# Antibody side chains against a Brevundimonas helix-turn-helix regulator

The target is a helix-turn-helix transcriptional regulator from Brevundimonas: MEQPDGPDWYLHEWFATAGLKQHDLVTKLDYPKNTANRLWHGLQPFRRDHIQAISELLNIRPHELLMHPEEAMRIRRLEAAVREVAKEEAVPVVKATAESKKPTGRAA

The starting antibody Fv, numbered sequentially along each chain: VH: QITLKESGPTLVKPTQTLTLTCTVSGFSLTSNPVNWIRQPPGKALEWLGVILTSGNKIYNAAFMSRLTITKDNSKNQVVLTMNNMDPVDTATYYCARGSYSLPHTSGDYWGQGTLVTVSS VL: DIQMTQSPSSLSASVGDRVTITCKASQDILIQLAWYQQKPGKAPKLLIYDAASRATGVPDRFSGSGYGTDFTFTISSLQPEDIATYFCQQGLIVPYTFGQGTKLEIK

Predicted starting complex, target first:
């Protein structure tokens, strides 16, 4: 069976952190047993619908399935820290209302 | 404006089936999951379950044998059904909007809740 | 199921005081912890998610910290409108579970 193209996901790592097992793909997401087995062992490509359903089950952001859980947590903490700094230094953005000129082309 | 509102009977007799409807506005049931949570008087919140955007459900195992959550995307309604009600099920029942951008919460917007009393 | 234990169960403080509430999970939940405020007769309001991130519109005096099993919620300068019960909630492992709550009063 051919290895699917594209980056791997961290399905096993995320399931381990959430206390879930392979069979939970069947019992909680209603996947057929053969689909659950193929997804679990990397024997078929994952699709947008798999990402959506599994990220909802894990209660994580869809893109976080492509990261190790520890990396995802570090990124969330960095985002939170950046938001705090941004609040302290926020400057109101003044809407520009100036009329723009058309760019002058060389071809006529 | 995002809103959720629980509706249904406020008094139920023991052994009867409770049916509550959560009517949502300002978001689509195809974009956000909806959680059901209850709070017995003076006690901690209890998460009952969630219906995902796909229609798949995840239930708290403690209620799984008598709990059903369904939805109708076109009517903006999520329905909780709980069989064999008992006086210990007396609680305020809430529905709450889940969001993948606010993961690991029971909801960023909650309904006002409806008190359901189970009594003879 | 993950048990969430809050301390203290009740607390009385003066306006302007720094208030600290702790929450302990019975197992590692990474940062998947939320804090809610509930005023009498009202639904819970989300204040903090991901252990330390403030929800939209939540004043800066509310903060959270922690990783793993030990989490802290802080009000840096207590205001009269902060009278409420505060709950933590883990969102990593189904069923999601809540702490028993901390009732905060102004003395």

All structures and binding effects described here are computed, and none has been measured.

## The light chain against the target's helices

The first step is light Ser53Gln, at a CDR-L2 serine that hydrogen bonds to target Arg83. The variant underperforms the starting design in silico by a wide margin. It cannot be placed on the target with confidence, so no contacts are available to explain the loss.

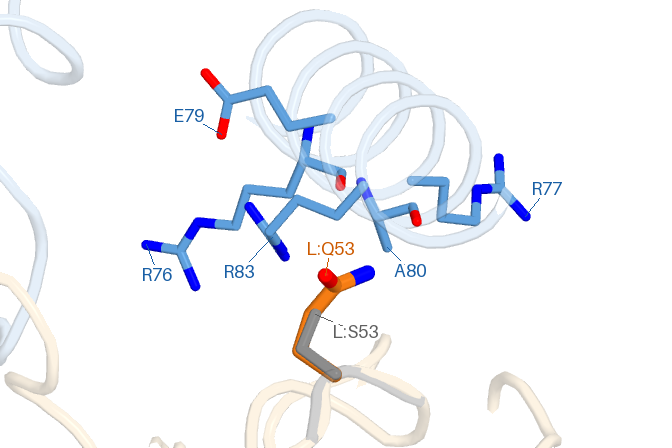
Light Ser53Gln overlaid on the starting pose near target Arg76, Ala80 and Arg83, with the old side chain gray, the new one orange and target residues blue. Dashes in these pictures mark polar contacts in a single prediction; the description keeps to bonds found in a majority of the models.

Light Ile93Phe changes a CDR-L3 residue that rests against target Ala18. This is expected to reduce affinity. The variant's binding geometry is uncertain, and it is only a guess that the ring is too bulky for this spot.

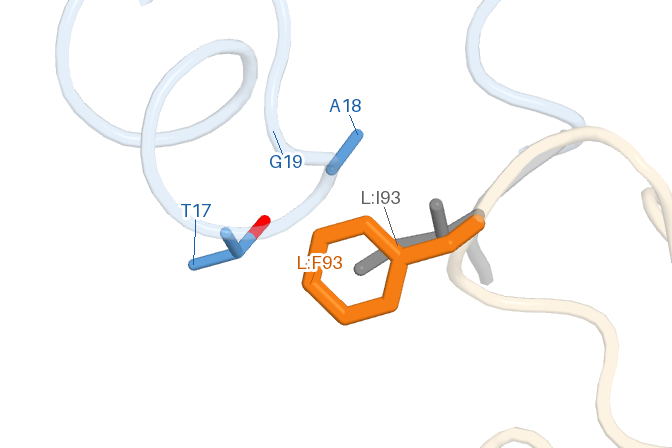
Light Ile93Phe overlaid on the starting pose, beside target Thr17, Ala18 and Gly19.

In CDR-L1, light Ile31Phe replaces a side chain lying against target Met73 and Arg76. Predicted affinity falls far below that of the starting design, which remains the current lead. No reliable model of the complex emerges to show why.

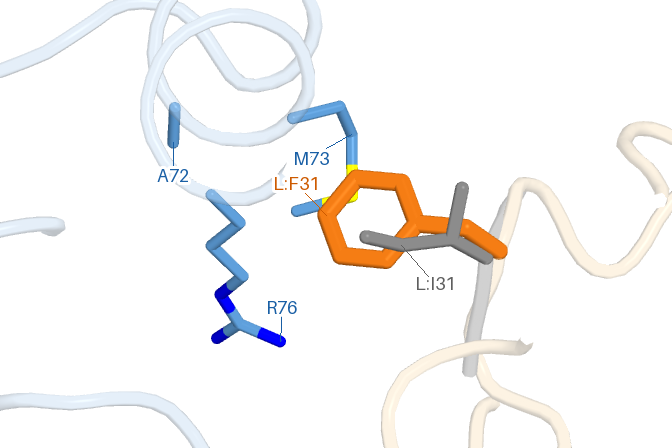
Light Ile31Phe overlaid on the starting pose, with target Ala72, Met73 and Arg76.

## The heavy chain around target Glu56 and Asn59

Heavy Gly98Arg puts a long, positive side chain at a CDR-H3 position that has no consistent contact with the target. It greatly outperforms the start in silico and becomes the current lead. The arginine hydrogen bonds to the backbone of target Glu56 and to target Asn59, against which it also packs. Elsewhere, heavy Pro33 meets target Glu56 and heavy Asn56 bonds to target Asp30, while light Tyr67 leaves target Arg77. Reaching the end of this target helix probably helps, though replacing a flexible glycine may also steady the antibody loop.

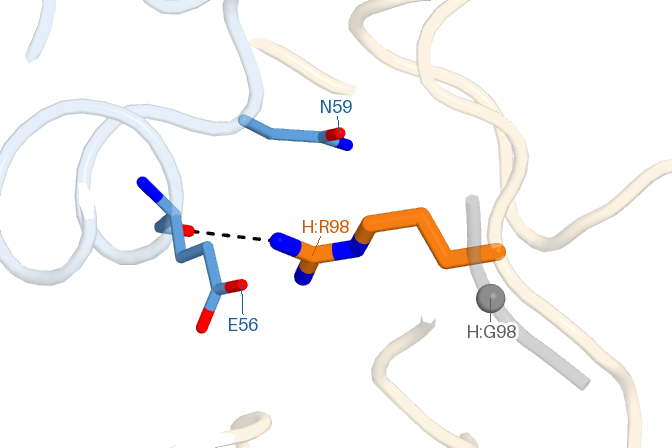
Heavy Gly98Arg with target Glu56 and Asn59.

Heavy Asn56Ala shortens a CDR-H2 residue that touches target Leu29 and hydrogen bonds to target Asp30. Predicted affinity is essentially unchanged, and the current lead keeps its asparagine. Alanine holds the Leu29 contact without the hydrogen bond, which suggests that the bond adds little. Polar groups must give up water to pair with each other, so their net gain can be small.

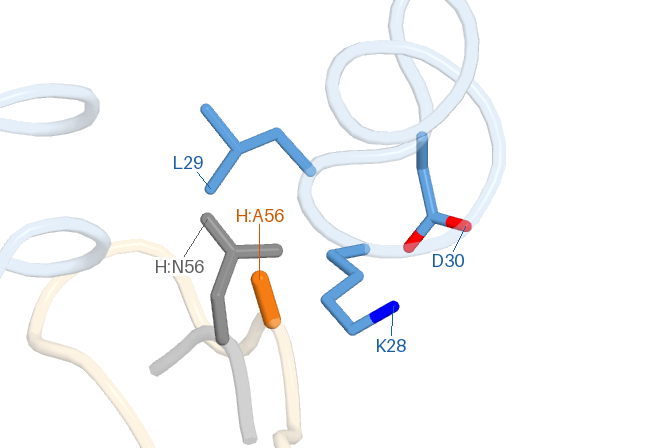
Heavy Asn56Ala beside target Lys28, Leu29 and Asp30.

The next step, heavy Ile58Trp, enlarges a side chain nestled against target Lys28 and Leu57. The variant underperforms the current lead in silico. Tryptophan keeps both partners and adds target Leu20, while light Tyr96 gains a bond to target Asn59 and heavy Asn56 loses its bond to target Asp30. Since that last bond appears dispensable, the cost more plausibly comes from accommodating the large ring.

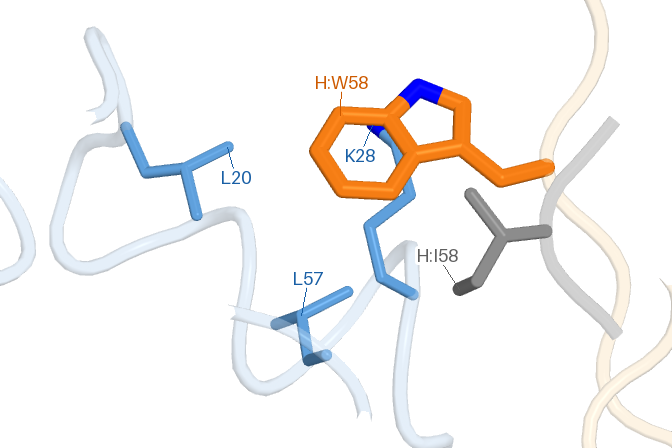
Heavy Ile58Trp among target Leu20, Lys28 and Leu57.

Heavy Arg98Asp reverses the charge of the residue that bonds to target Asn59 and the backbone of target Glu56. The change is expected to reduce affinity, so arginine stays. Aspartate makes neither bond and only grazes Asn59. Besides being short, it brings negative charge toward an acidic part of the target, which may be the greater problem.

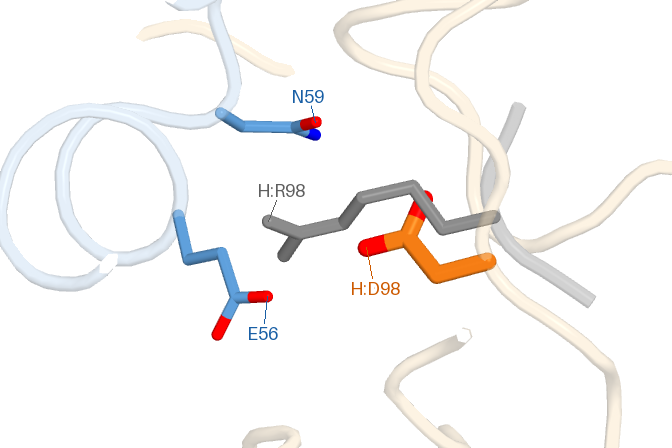
Heavy Arg98Asp with target Glu56 and Asn59.

Heavy Leu52Tyr alters a CDR-H2 leucine that leans on target Glu56. In silico, it underperforms the current lead. Tyrosine retains the contact and adds a hydrogen bond to the Glu56 backbone, but heavy Thr53 loses its packing and its backbone bond to that glutamate, and heavy Asn56 comes away from target Leu29. The larger ring seems to gain its bond by displacing its neighbors.

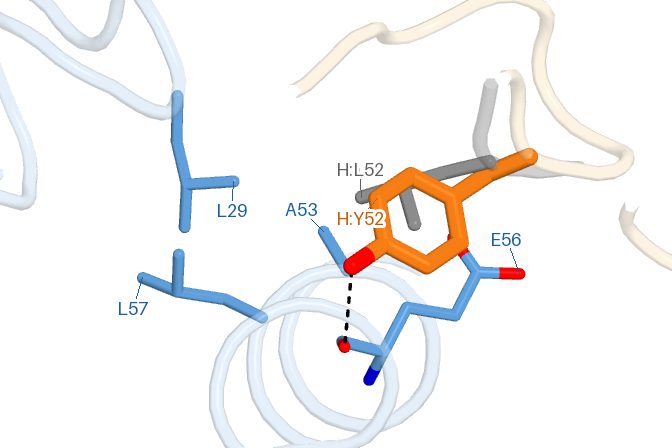
Heavy Leu52Tyr near target Leu29, Ala53, Glu56 and Leu57.

## Around target Arg61 and Arg76

Light Asp50Glu lengthens a CDR-L2 residue that sits against target Arg76 and forms a salt bridge with it. Modelled affinity drops, and the change is set aside. Glutamate preserves both interactions, and light Tyr67 regains target Arg77, so the contacts do not explain the result. One possibility is that the longer, more flexible side chain costs more to hold in place.

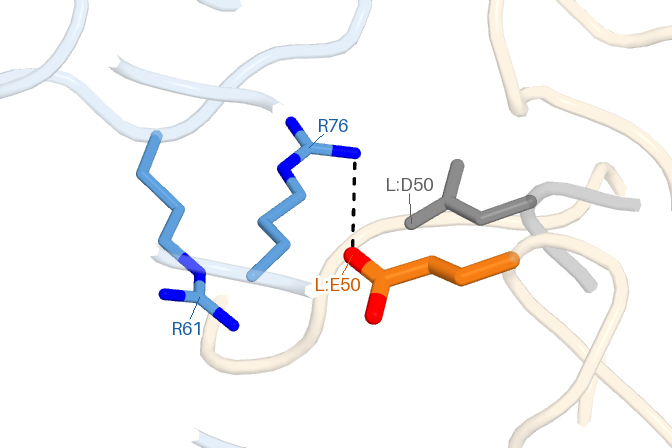
Light Asp50Glu with target Arg61 and Arg76.

In CDR-H3, heavy Tyr100Leu replaces an aromatic ring that contacts target Pro62. This change is expected to enhance affinity, and it joins heavy Arg98 in the current lead. Leucine gives up the proline contact and merely brushes target Arg61. No new interaction accounts for the gain, although a smaller side chain might let the loop settle more comfortably.

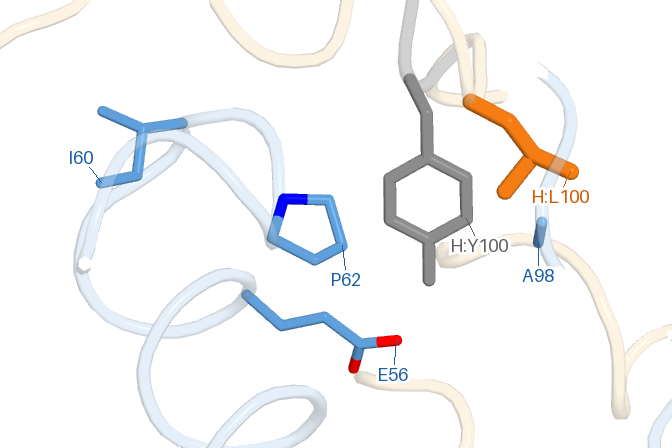
Heavy Tyr100Leu near target Glu56, Ile60 and Pro62.

Next door, heavy Ser101Trp changes a serine that makes only glancing contact with target Arg61. The variant is about level with the current lead in silico and is not carried forward. Tryptophan packs against target Arg61 and Ala96, bonding to the former through its own backbone and to the backbone of the latter. Ala96 lies toward the target's C-terminus, and if that stretch is mobile, pinning it down could cancel the benefit.

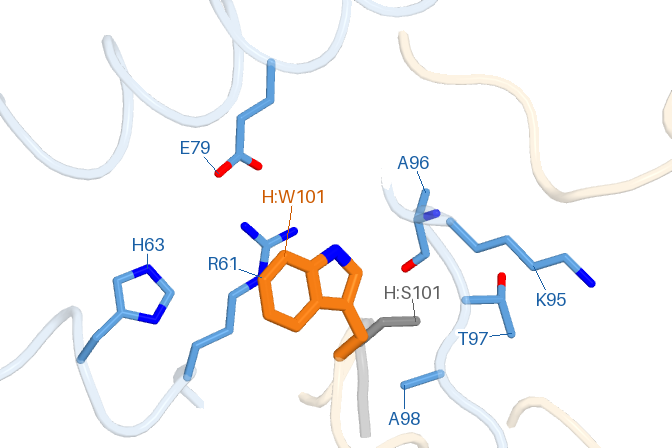
Heavy Ser101Trp with target Arg61, His63, Lys95 and Ala96.

Light Ile31Phe is now made in the current lead, where the isoleucine touches target Met73, Arg76 and Arg77. This time predicted affinity hardly moves, and isoleucine is retained. The ring contacts Met73 and Arg77, while heavy Pro103 takes up contact with Arg76. The same change is very costly in the starting design, so heavy Gly98Arg + Tyr100Leu may make the interface more forgiving.

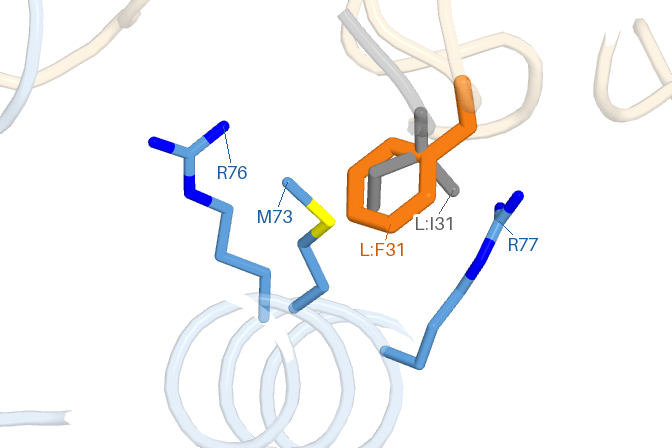
Light Ile31Phe against target Met73, Arg76 and Arg77.

Light Ile31Asn puts a polar amide in place of the same isoleucine, on target Met73, Arg76 and Arg77. A large reduction in affinity is expected. Asparagine keeps only Met73, and the backbone bond from light Gly66 to target Arg77 is among the losses elsewhere. Phenylalanine loses that bond too without penalty in this lead, so the likelier cause is missing nonpolar cover for the methionine and the arginines' carbon chains.

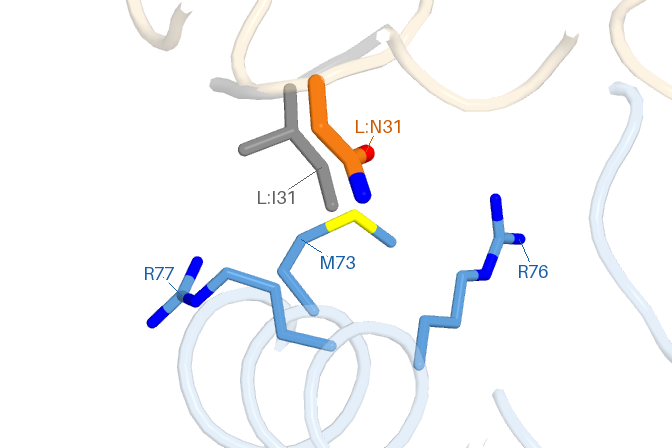
Light Ile31Asn against target Met73, Arg76 and Arg77.

## The helix ends near target Asn59, Thr17 and Leu29

Heavy Arg98Asn places a shorter, neutral residue where arginine bonds to target Asn59 and the target Glu56 backbone. It performs much like the current lead in silico, and arginine remains. Asparagine scarcely reaches Asn59, so the arginine's hydrogen bonds appear unnecessary, at least alongside heavy Leu100. Taken together, the variants suggest that avoiding glycine's flexibility and aspartate's charge may matter most here, though they are not all compared in the same background.

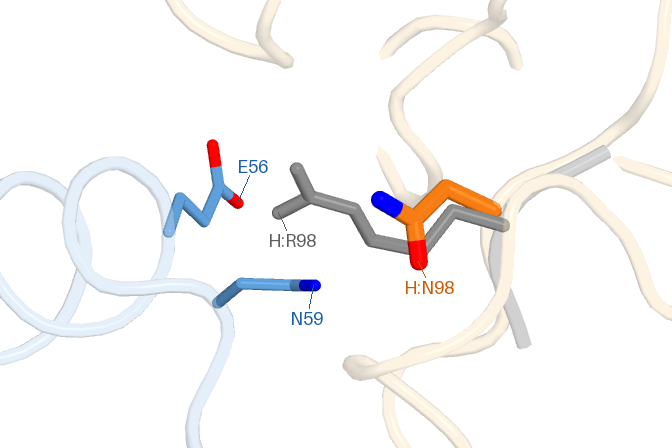
Heavy Arg98Asn with target Glu56 and Asn59.

Light Leu92Ser swaps a CDR-L3 leucine, which lies over target Thr17 and Ala18, for a small polar residue. The variant outperforms the current lead in silico and takes its place. Serine hydrogen bonds to the backbone of Thr17, while heavy Ile58 picks up target Lys28 and the heavy His104 backbone bonds to target Asn59. Carbonyls near the end of a helix often lack partners, so a hydroxyl may suit this site better than a bulky hydrocarbon.

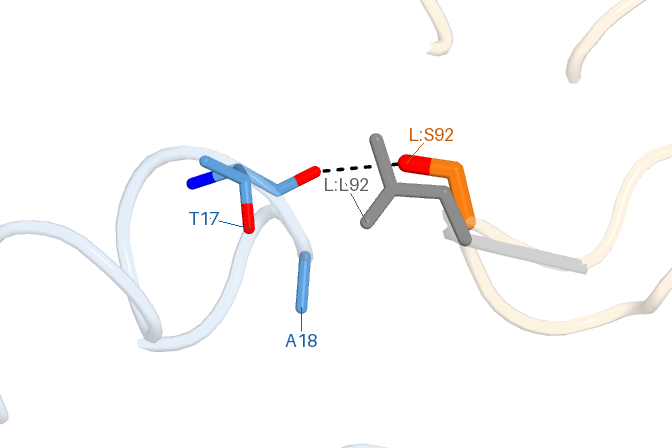
Light Leu92Ser beside target Thr17 and Ala18.

Heavy Thr53Asp changes a threonine that packs against target Glu56 and hydrogen bonds to it through both side chain and backbone. This step is expected to reduce affinity sharply. Aspartate still touches Glu56, but the bonds are gone and two negative charges now sit together. Heavy Asn56, Ile58 and His104 also lose contacts, consistent with repulsion loosening the surrounding interface.

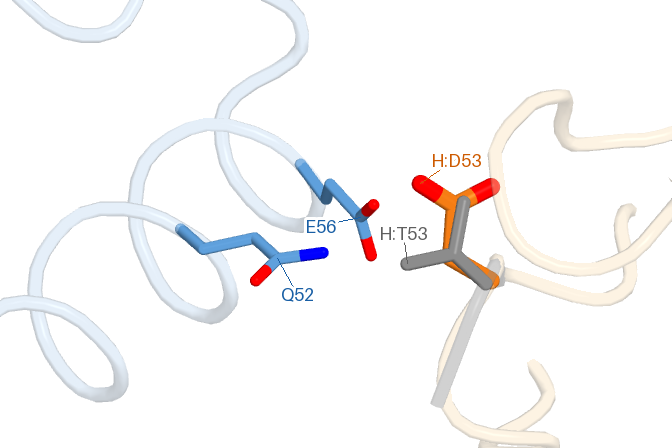
Heavy Thr53Asp with target Gln52 and Glu56.

Heavy Asn56Phe introduces a ring where asparagine touches target Leu29 and bonds to target Asp30. It underperforms the current lead in silico and is not kept. Like alanine, phenylalanine retains only Leu29, but here heavy Ile58 also loses target Lys28. Because alanine is tolerated, bulk is a more likely cause than the missing hydrogen bond.

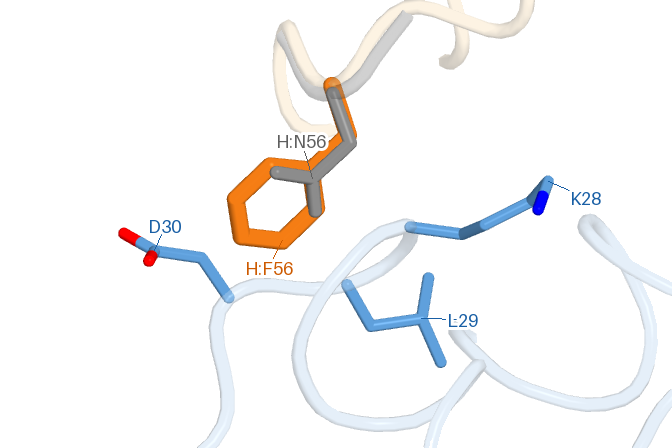
Heavy Asn56Phe beside target Lys28, Leu29 and Asp30.

## The interface as a whole

The best design of the series carries heavy Gly98Arg + heavy Tyr100Leu + light Leu92Ser. It far outperforms the start in silico, and its interface is modelled with confidence.

Its sequence is: VH: QITLKESGPTLVKPTQTLTLTCTVSGFSLTSNPVNWIRQPPGKALEWLGVILTSGNKIYNAAFMSRLTITKDNSKNQVVLTMNNMDPVDTATYYCARRSLSLPHTSGDYWGQGTLVTVSS VL: DIQMTQSPSSLSASVGDRVTITCKASQDILIQLAWYQQKPGKAPKLLIYDAASRATGVPDRFSGSGYGTDFTFTISSLQPEDIATYFCQQGSIVPYTFGQGTKLEIK

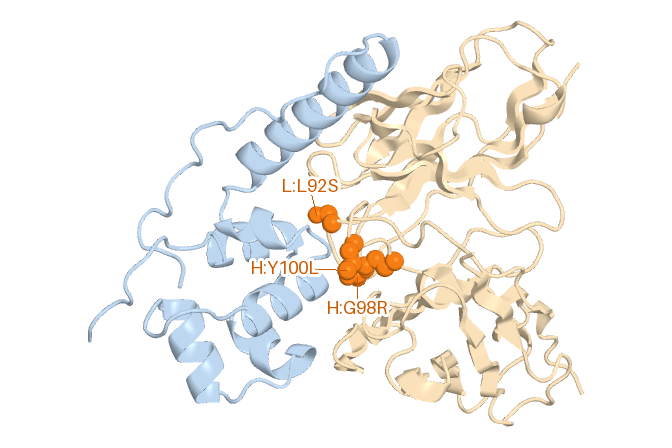
The whole final complex, with the target pale blue, the antibody pale orange and the side chains that differ from the start as orange spheres.

Around target Glu56 and Asn59, the predictions favor hydrogen bond donors and disfavor acidic residues. Heavy position 53 is best left as threonine. Heavy 98 accepts arginine or asparagine, with glycine and aspartate faring worse. Nearby, they favor modest side chains over aromatic rings: leucine at heavy 52, asparagine or alanine at heavy 56, isoleucine at heavy 58 and leucine at heavy 100.

Along the target helix bearing Met73, Arg76 and Arg83, they favor a nonpolar residue at light 31, most dependably isoleucine, together with the short aspartate at light 50 and serine at light 53. Beside target Thr17 and Ala18, the preferred pair is a small hydroxyl at light 92 and isoleucine at light 93. Salt bridges from light Arg54 to target Glu84 and from light Asp60 to target Lys87 also appear in the model, but no step tests them.

The things to avoid, by these predictions, are negative charge near target Glu56, a small polar residue at light 31, and added bulk, which can create new contacts without improving predicted affinity.